Student: The target is a bacterial phosphotyrosine protein phosphatase I domain-containing protein: MNLLFICSQNKRRSLTAEKIFNGYNGHRAYSAGTESNSRIKVTPGLLKQADIIFCMEKKHVRRIREKYPDIVDGKKLICLNIHDDYEFMDRELQELLESYVYEYIS

The starting nanobody, numbered sequentially along its chain, is: EVQLVESGGGLVQPGRSLTLSCAASGSTIGIYLMGWYRQAPGKQRELVAAIFRTRTSYADSVKGRFTISRDNAKNSIYLQMNSLRPEDTALYYCARIRVLTWEAYYWGQGTQVTVSS

Computed backbone of the complex, before any changes:
Amino acid sequence: MNLLFICSQNKRRSLTAEKIFNGYNGHRAYSAGTESNSRIKVTPGLLKQADIIFCMEKKHVRRIREKYPDIVDGKKLICLNIHDDYEFMDRELQELLESYVYEYIS
Amino acid sequence: EVQLVESGGGLVQPGRSLTLSCAASGSTIGIYLMGWYRQAPGKQRELVAAIFRTRTSYADSVKGRFTISRDNAKNSIYLQMNSLRPEDTALYYCARIRVLTWEAYYWGQGTQVTVSS
């Protein structure tokens, strides 16, 4: 499956998720941010190719539903409720992501 | 910062029961894959039972005799060991396991279980 991870700036949380899940059990992982200064910004193309969308917070869910309602309305969308408290590849962040995401990709 | 402390080991006769406890501190355990391992003298450490959310799994050698459970309010996991055999003699460890790799990452110090006449 194609897995899209979304946070605000795509520098820490969602990029960590991309790194740890890409290639696991044959899945492809991508990441993007909702903000204009993001490393990679969310696009209609990224949303369309996703089989599951994981948002770090509810504000990210609201933002993509507001901007891309036609695309997002058919998609499986999961909010992880992981706040911006972690550096890139933080060990605790990796364990939280693994614990919450595993049931969807195993 | 995560600490796991096992208790409940001891010397028991074959056919008897024991309950092992593992109390966790420094992190809640409810969302993590947790397990019990054992190591008999001269043998490699082996996974005996694991619990992840509501799912449990067991080594073939203990199925039907051992039961793993979790109490989130006490931040603890347990191993109920029934119908104990001399072959169950080992040092028993509580562990937190990385769910993607099934490699244990945090370990307790262990509690000894000896099954002997």

Tutor: Every structure here is a model of the complex, and every outcome is a prediction drawn from it, not a measurement.

Student: The first step is I31N. What happens?

Tutor: Binder Ile31, in CDR1, rests against target Ser99 and Tyr100, and its backbone hydrogen-bonds to Ser99. The variant ranks far worse, with no reliable placement on the target. Polar asparagine probably cannot replace that nonpolar packing.

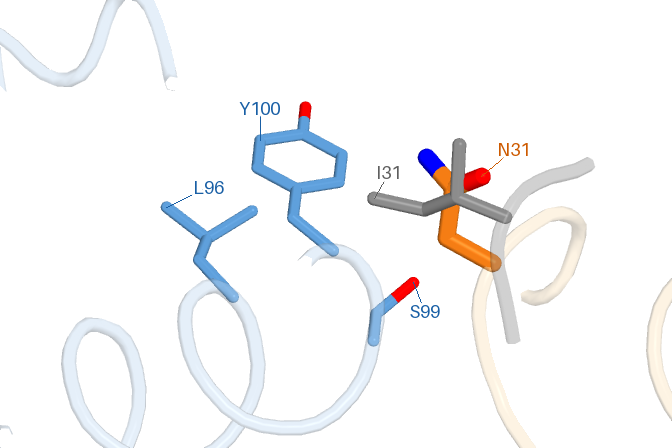
I31N is shown with the old side chain gray, the new one orange, and target Leu96, Ser99 and Tyr100 blue. Here and below, any dashes link polar atoms that lie close in one sampled model; the discussion ignores those that don't recur across predictions.

Student: What about V99M/Y105E, in CDR3?

Tutor: Binder Val99 touches target Glu98 and Tyr102, while binder Tyr105 lies against target Arg91 and hydrogen-bonds to it. The pair ranks about level, so the parent sequence stays. Met99 keeps the same partners. Glu105 forms a salt bridge with Arg91 but sits near target Glu95, and binder Phe52 loses Tyr102, so gains and losses may cancel.

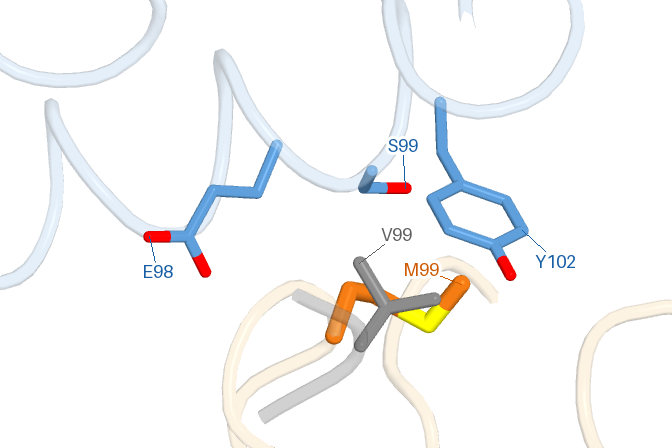
V99M appears beside target Glu98, Ser99 and Tyr102.

Student: And L33K, in CDR1?

Tutor: Leu33 has no lasting contact with the target. The mutation is predicted to bind better and enters the parent sequence. Lys33 also lacks a steady partner, though the backbone of binder Val99 gains a hydrogen bond to target Glu98. The benefit may be indirect.

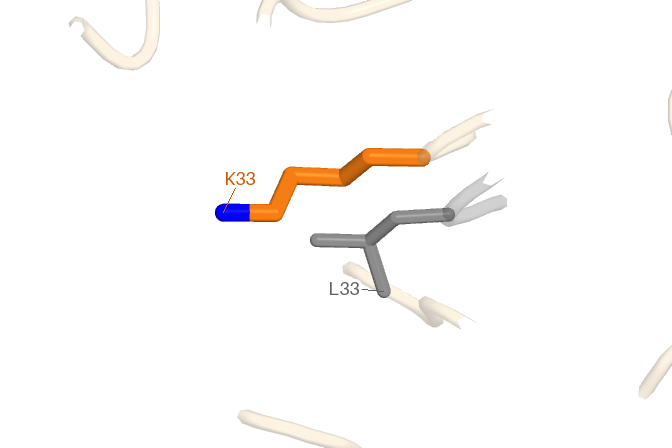
L33K has no target residue close enough to draw.

Student: What does L100Y do?

Tutor: Leu100, in CDR3, nestles among target Phe21, Tyr24, Glu98 and Tyr102. Tyrosine comes out far behind in the prediction, without a dependable binding pose. This largely aromatic patch seems to suit leucine better than a bigger ring with a polar tip.

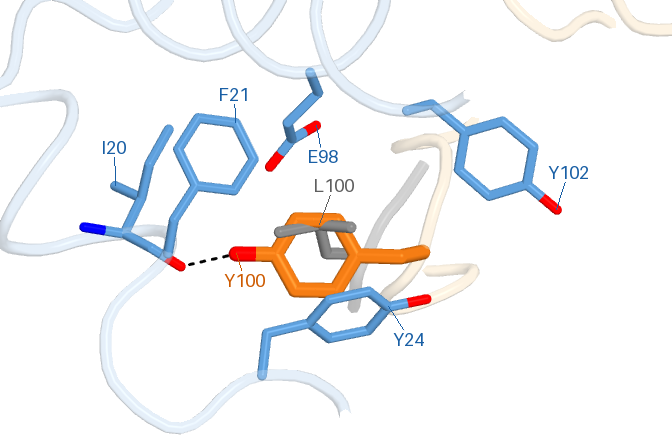
L100Y is shown among target Ile20, Phe21, Tyr24, Glu98 and Tyr102.

Student: How does R53K/T56L, in CDR2, fare?

Tutor: Arg53 hydrogen-bonds to the backbone and side chain of target Ser99, while Thr56 has no steady target partner. The pair ranks better, and both are kept. Lys53 retains the bond to the backbone and adds a salt bridge with target Glu103; Leu56 makes no lasting contact. The bridge may help, but this step cannot separate the two mutations.

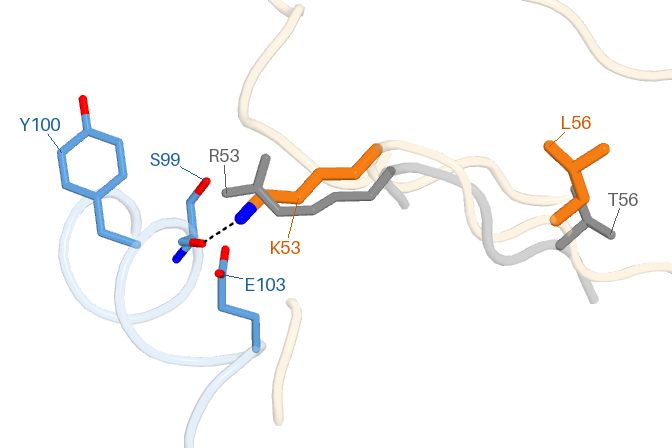
R53K/T56L appears with target Ser99, Tyr100 and Glu103.

Student: What about V99T/L100K?

Tutor: Binder Val99 bonds through its backbone to target Glu98 and touches Tyr102, and Leu100 occupies the aromatic patch. This variant is predicted to bind far worse and has no convincing pose. Making both side chains polar, one of them charged, probably spoils hydrophobic packing.

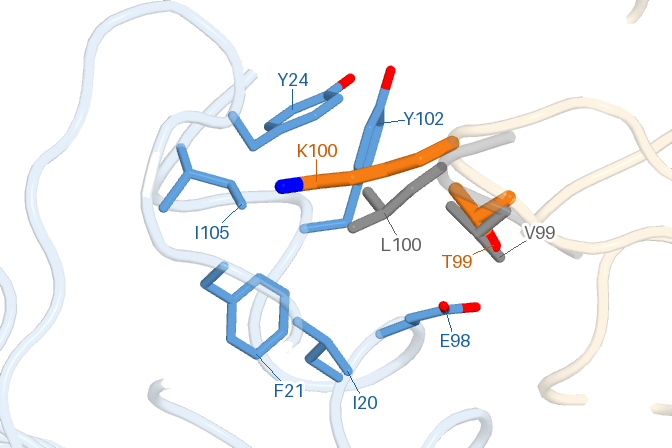
V99T/L100K is overlaid on the parent's pose, near target Phe21, Tyr24, Glu98 and Tyr102.

Student: And V99H alone?

Tutor: It replaces the same valine beside target Glu98 and Tyr102, and ranks far worse. No trustworthy pose emerges; histidine may be too bulky or polar to lie against this helix.

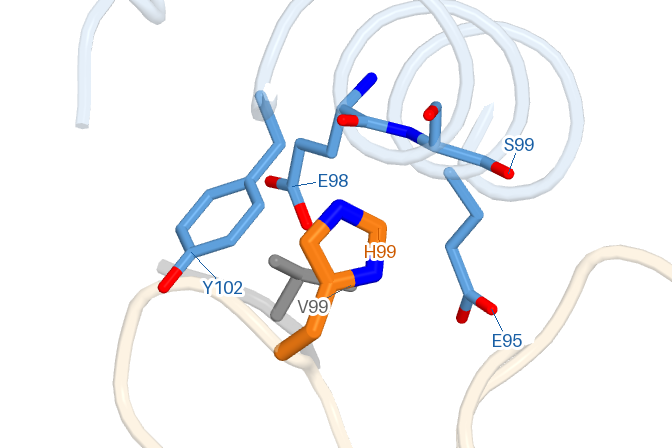
V99H is drawn with target Glu95, Glu98, Ser99 and Tyr102.

Student: How about V99L?

Tutor: Again the valine's partners are target Glu98 and Tyr102. Leucine comes out behind, although it keeps the backbone bond and touches both residues. The contacts don't explain the loss; valine's compact shape may simply fit better.

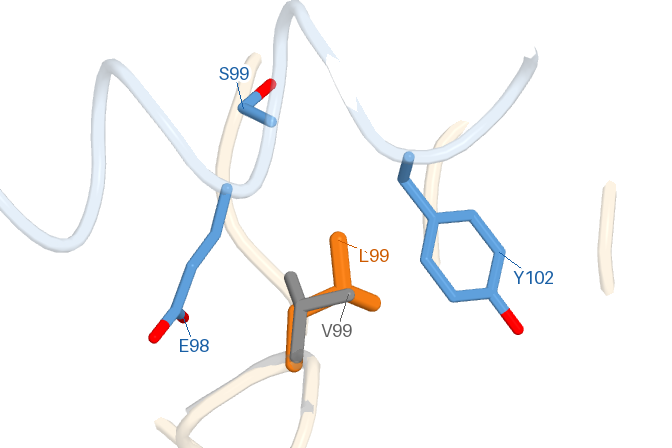
V99L sits beside target Glu98, Ser99 and Tyr102.

Student: What happens with E103G?

Tutor: The binder's Glu103, in CDR3, has no steady target contact. Glycine ranks better and is carried forward. It makes no contact either, but binder Tyr106 gains a hydrogen bond to target Glu92, binder Arg98 no longer sits close to the like-charged target Arg91, and binder Tyr105 loses contact with target Glu95. Perhaps the loop settles differently, or shedding a negative charge suits this acidic surface.

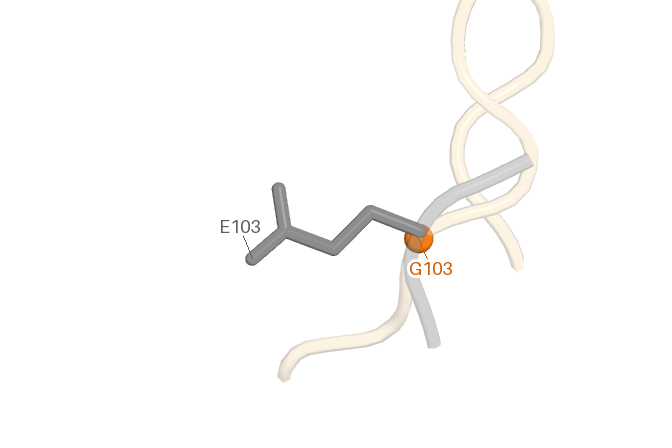
E103G is shown with no target residue nearby.

Student: And V99Y?

Tutor: Val99 now lies against both target Glu98 and Tyr102, keeping its backbone bond. Tyrosine is predicted to bind far worse, and the binder cannot be placed with confidence. The ring is probably too large.

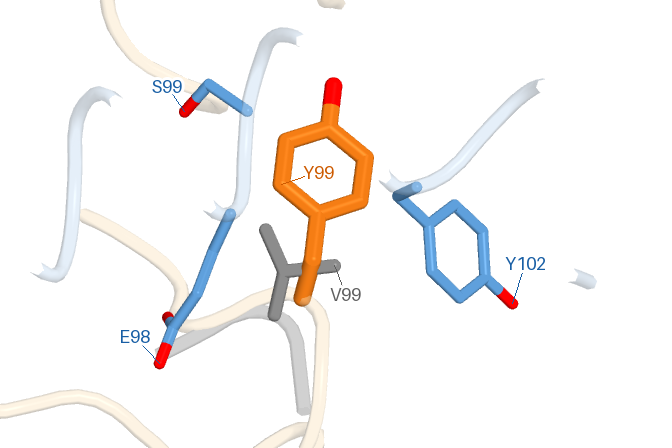
V99Y appears next to target Glu98, Ser99 and Tyr102.

Student: What does Y105S do?

Tutor: At this point binder Tyr105 only leans on target Arg91. Serine comes out ahead in the prediction and joins the parent sequence. It hydrogen-bonds to target Glu95, suggesting that a small, neutral hydroxyl group suits this charged spot.

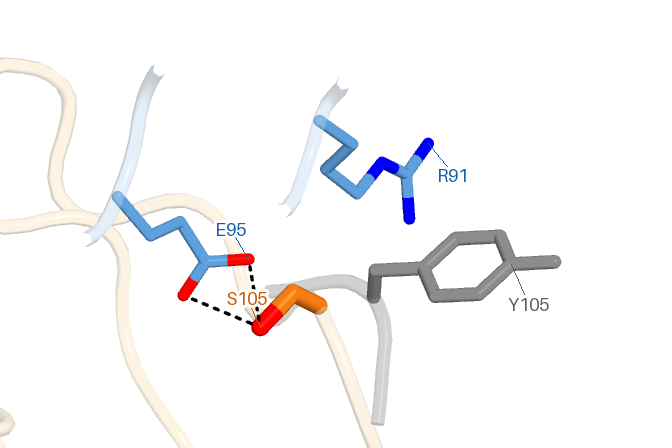
Y105S is shown with target Arg91 and Glu95.

Student: How does R98N/L100Y fare?

Tutor: Binder Arg98 forms a salt bridge with target Glu98, hydrogen-bonds to Gln94 and touches Glu95, though it is near Arg91 again. Leu100 sits in the aromatic patch. The pair ranks far worse, with no reliable pose. L100Y was already very costly alone, so the effect of losing Arg98 is unclear.

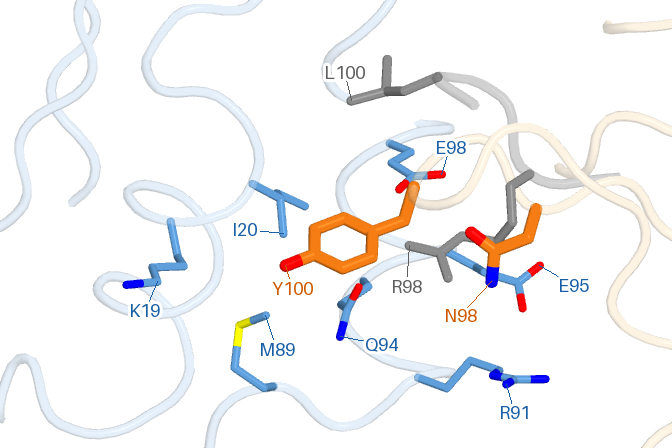
R98N/L100Y is overlaid on the parent's pose, near target Ile20, Arg91, Gln94, Glu95 and Glu98.

Student: What about R96H/V99I?

Tutor: Arg96, in CDR3, forms salt bridges with target Glu92 and Glu95, and Val99 meets target Glu98 and Tyr102. The variant falls far behind in the prediction. His96 touches and hydrogen-bonds to Glu95 but makes neither bridge, while Ile99 keeps valine's contacts and adds target Ser99. Binder Phe52, Lys53 and Tyr106 also lose contacts. Lost charge pairing is a plausible cause, though isoleucine may contribute.

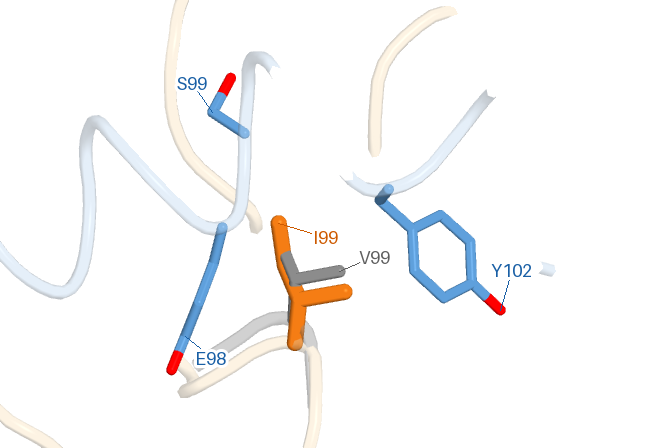
V99I is drawn beside target Glu98, Ser99 and Tyr102.

Student: And I31Y?

Tutor: Binder Ile31 rests on target Tyr100, with its backbone bonded to Ser99. Tyrosine ranks far worse. The backbone bond survives but the packing goes, and new hydrogen bonds from binder Tyr32 and Ser105 apparently don't compensate. Together with I31N, this suggests a preference for a medium-sized aliphatic side chain.

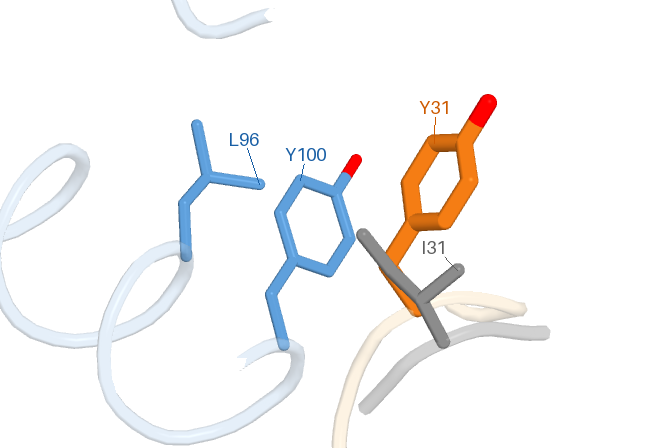
I31Y appears with target Leu96 and Tyr100.

Student: What happens with K53R?

Tutor: Binder Lys53 bonds to the backbone of target Ser99 and pairs with target Glu103. Restoring arginine leaves the ranking essentially unchanged, so lysine stays. Arginine keeps the hydrogen bond without the salt bridge, which casts doubt on that bridge as the source of the R53K/T56L gain.

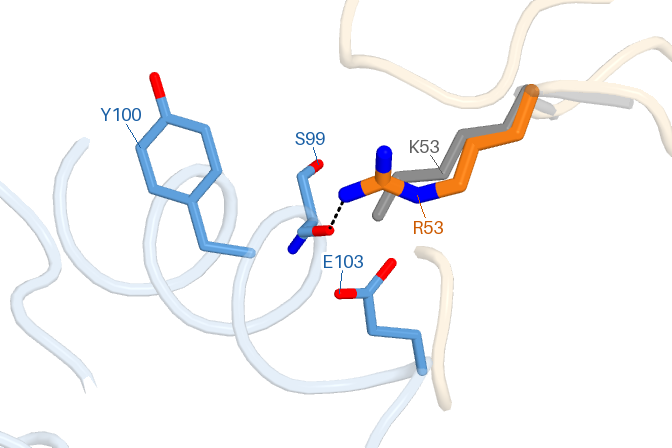
K53R is shown near target Ser99, Tyr100 and Glu103.

Student: How about S105D?

Tutor: Binder Ser105 hydrogen-bonds to target Glu95. Aspartate is predicted to bind far worse. It forms a salt bridge with target Arg91 but trades the hydrogen bond for a negative charge beside Glu95. Glutamate may have seemed tolerable earlier because it replaced tyrosine, in a different parent and alongside another mutation.

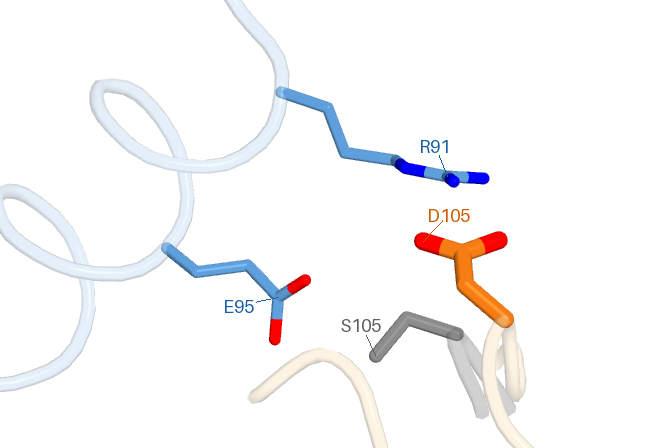
S105D appears with target Arg91 and Glu95.

Student: And R96K/L100S?

Tutor: Binder Arg96 pairs with target Glu92 and Glu95, and Leu100 fills the aromatic patch. The variant ranks far worse and yields no dependable pose. Serine probably leaves the patch uncovered, and lysine may span the two glutamates less well, but neither effect is isolated.

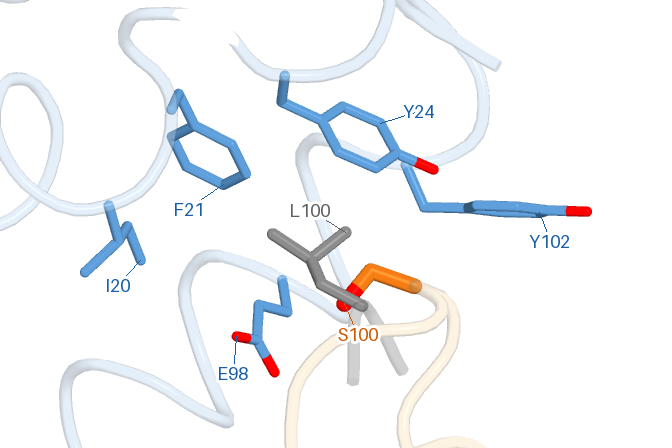
L100S is drawn among target Ile20, Phe21, Tyr24, Glu98 and Tyr102.

Student: Which design ranks best overall?

Tutor: The one carrying L33K/R53K/T56L/E103G/Y105S has a confidently modeled interface and is predicted to bind far better than the start: EVQLVESGGGLVQPGRSLTLSCAASGSTIGIYKMGWYRQAPGKQRELVAAIFKTRLSYADSVKGRFTISRDNAKNSIYLQMNSLRPEDTALYYCARIRVLTWGASYWGQGTQVTVSS

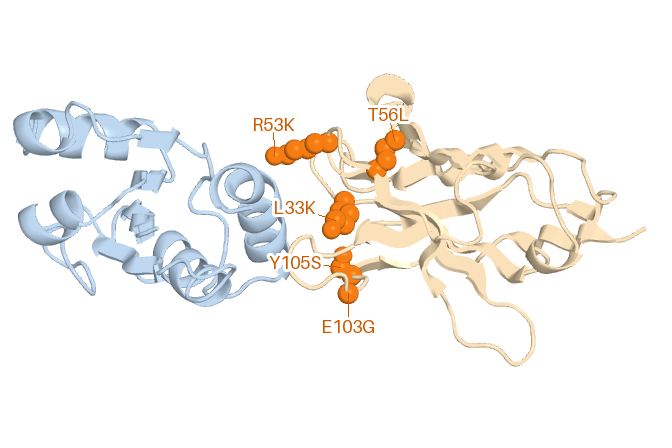
The final complex shows the target in pale blue, the binder in pale orange and the mutated side chains as orange spheres.

Student: So what does this target want from a binder?

Tutor: The predictions favor closely fitted aliphatic side chains: Leu100 against target Phe21, Tyr24 and Tyr102, Val99 against target Glu98 and Tyr102, and Ile31 on target Tyr100.

Around these, the favored design meets the target's acidic helix with positive or neutral polar groups. Binder Arg96 pairs with Glu92 and Glu95, and Arg98 with Glu98, though neither arginine is changed alone. Binder Ser105 and Tyr106 add hydrogen bonds to Glu95 and Glu92, and either lysine or arginine serves at 53. Lys33 and Gly103 are favored too, without steady target contacts of their own.

The predictions argue against asparagine or tyrosine at binder position 31, rings or leucine at 99, tyrosine and probably small or charged polar residues at 100, and aspartate at 105, even though it makes a salt bridge.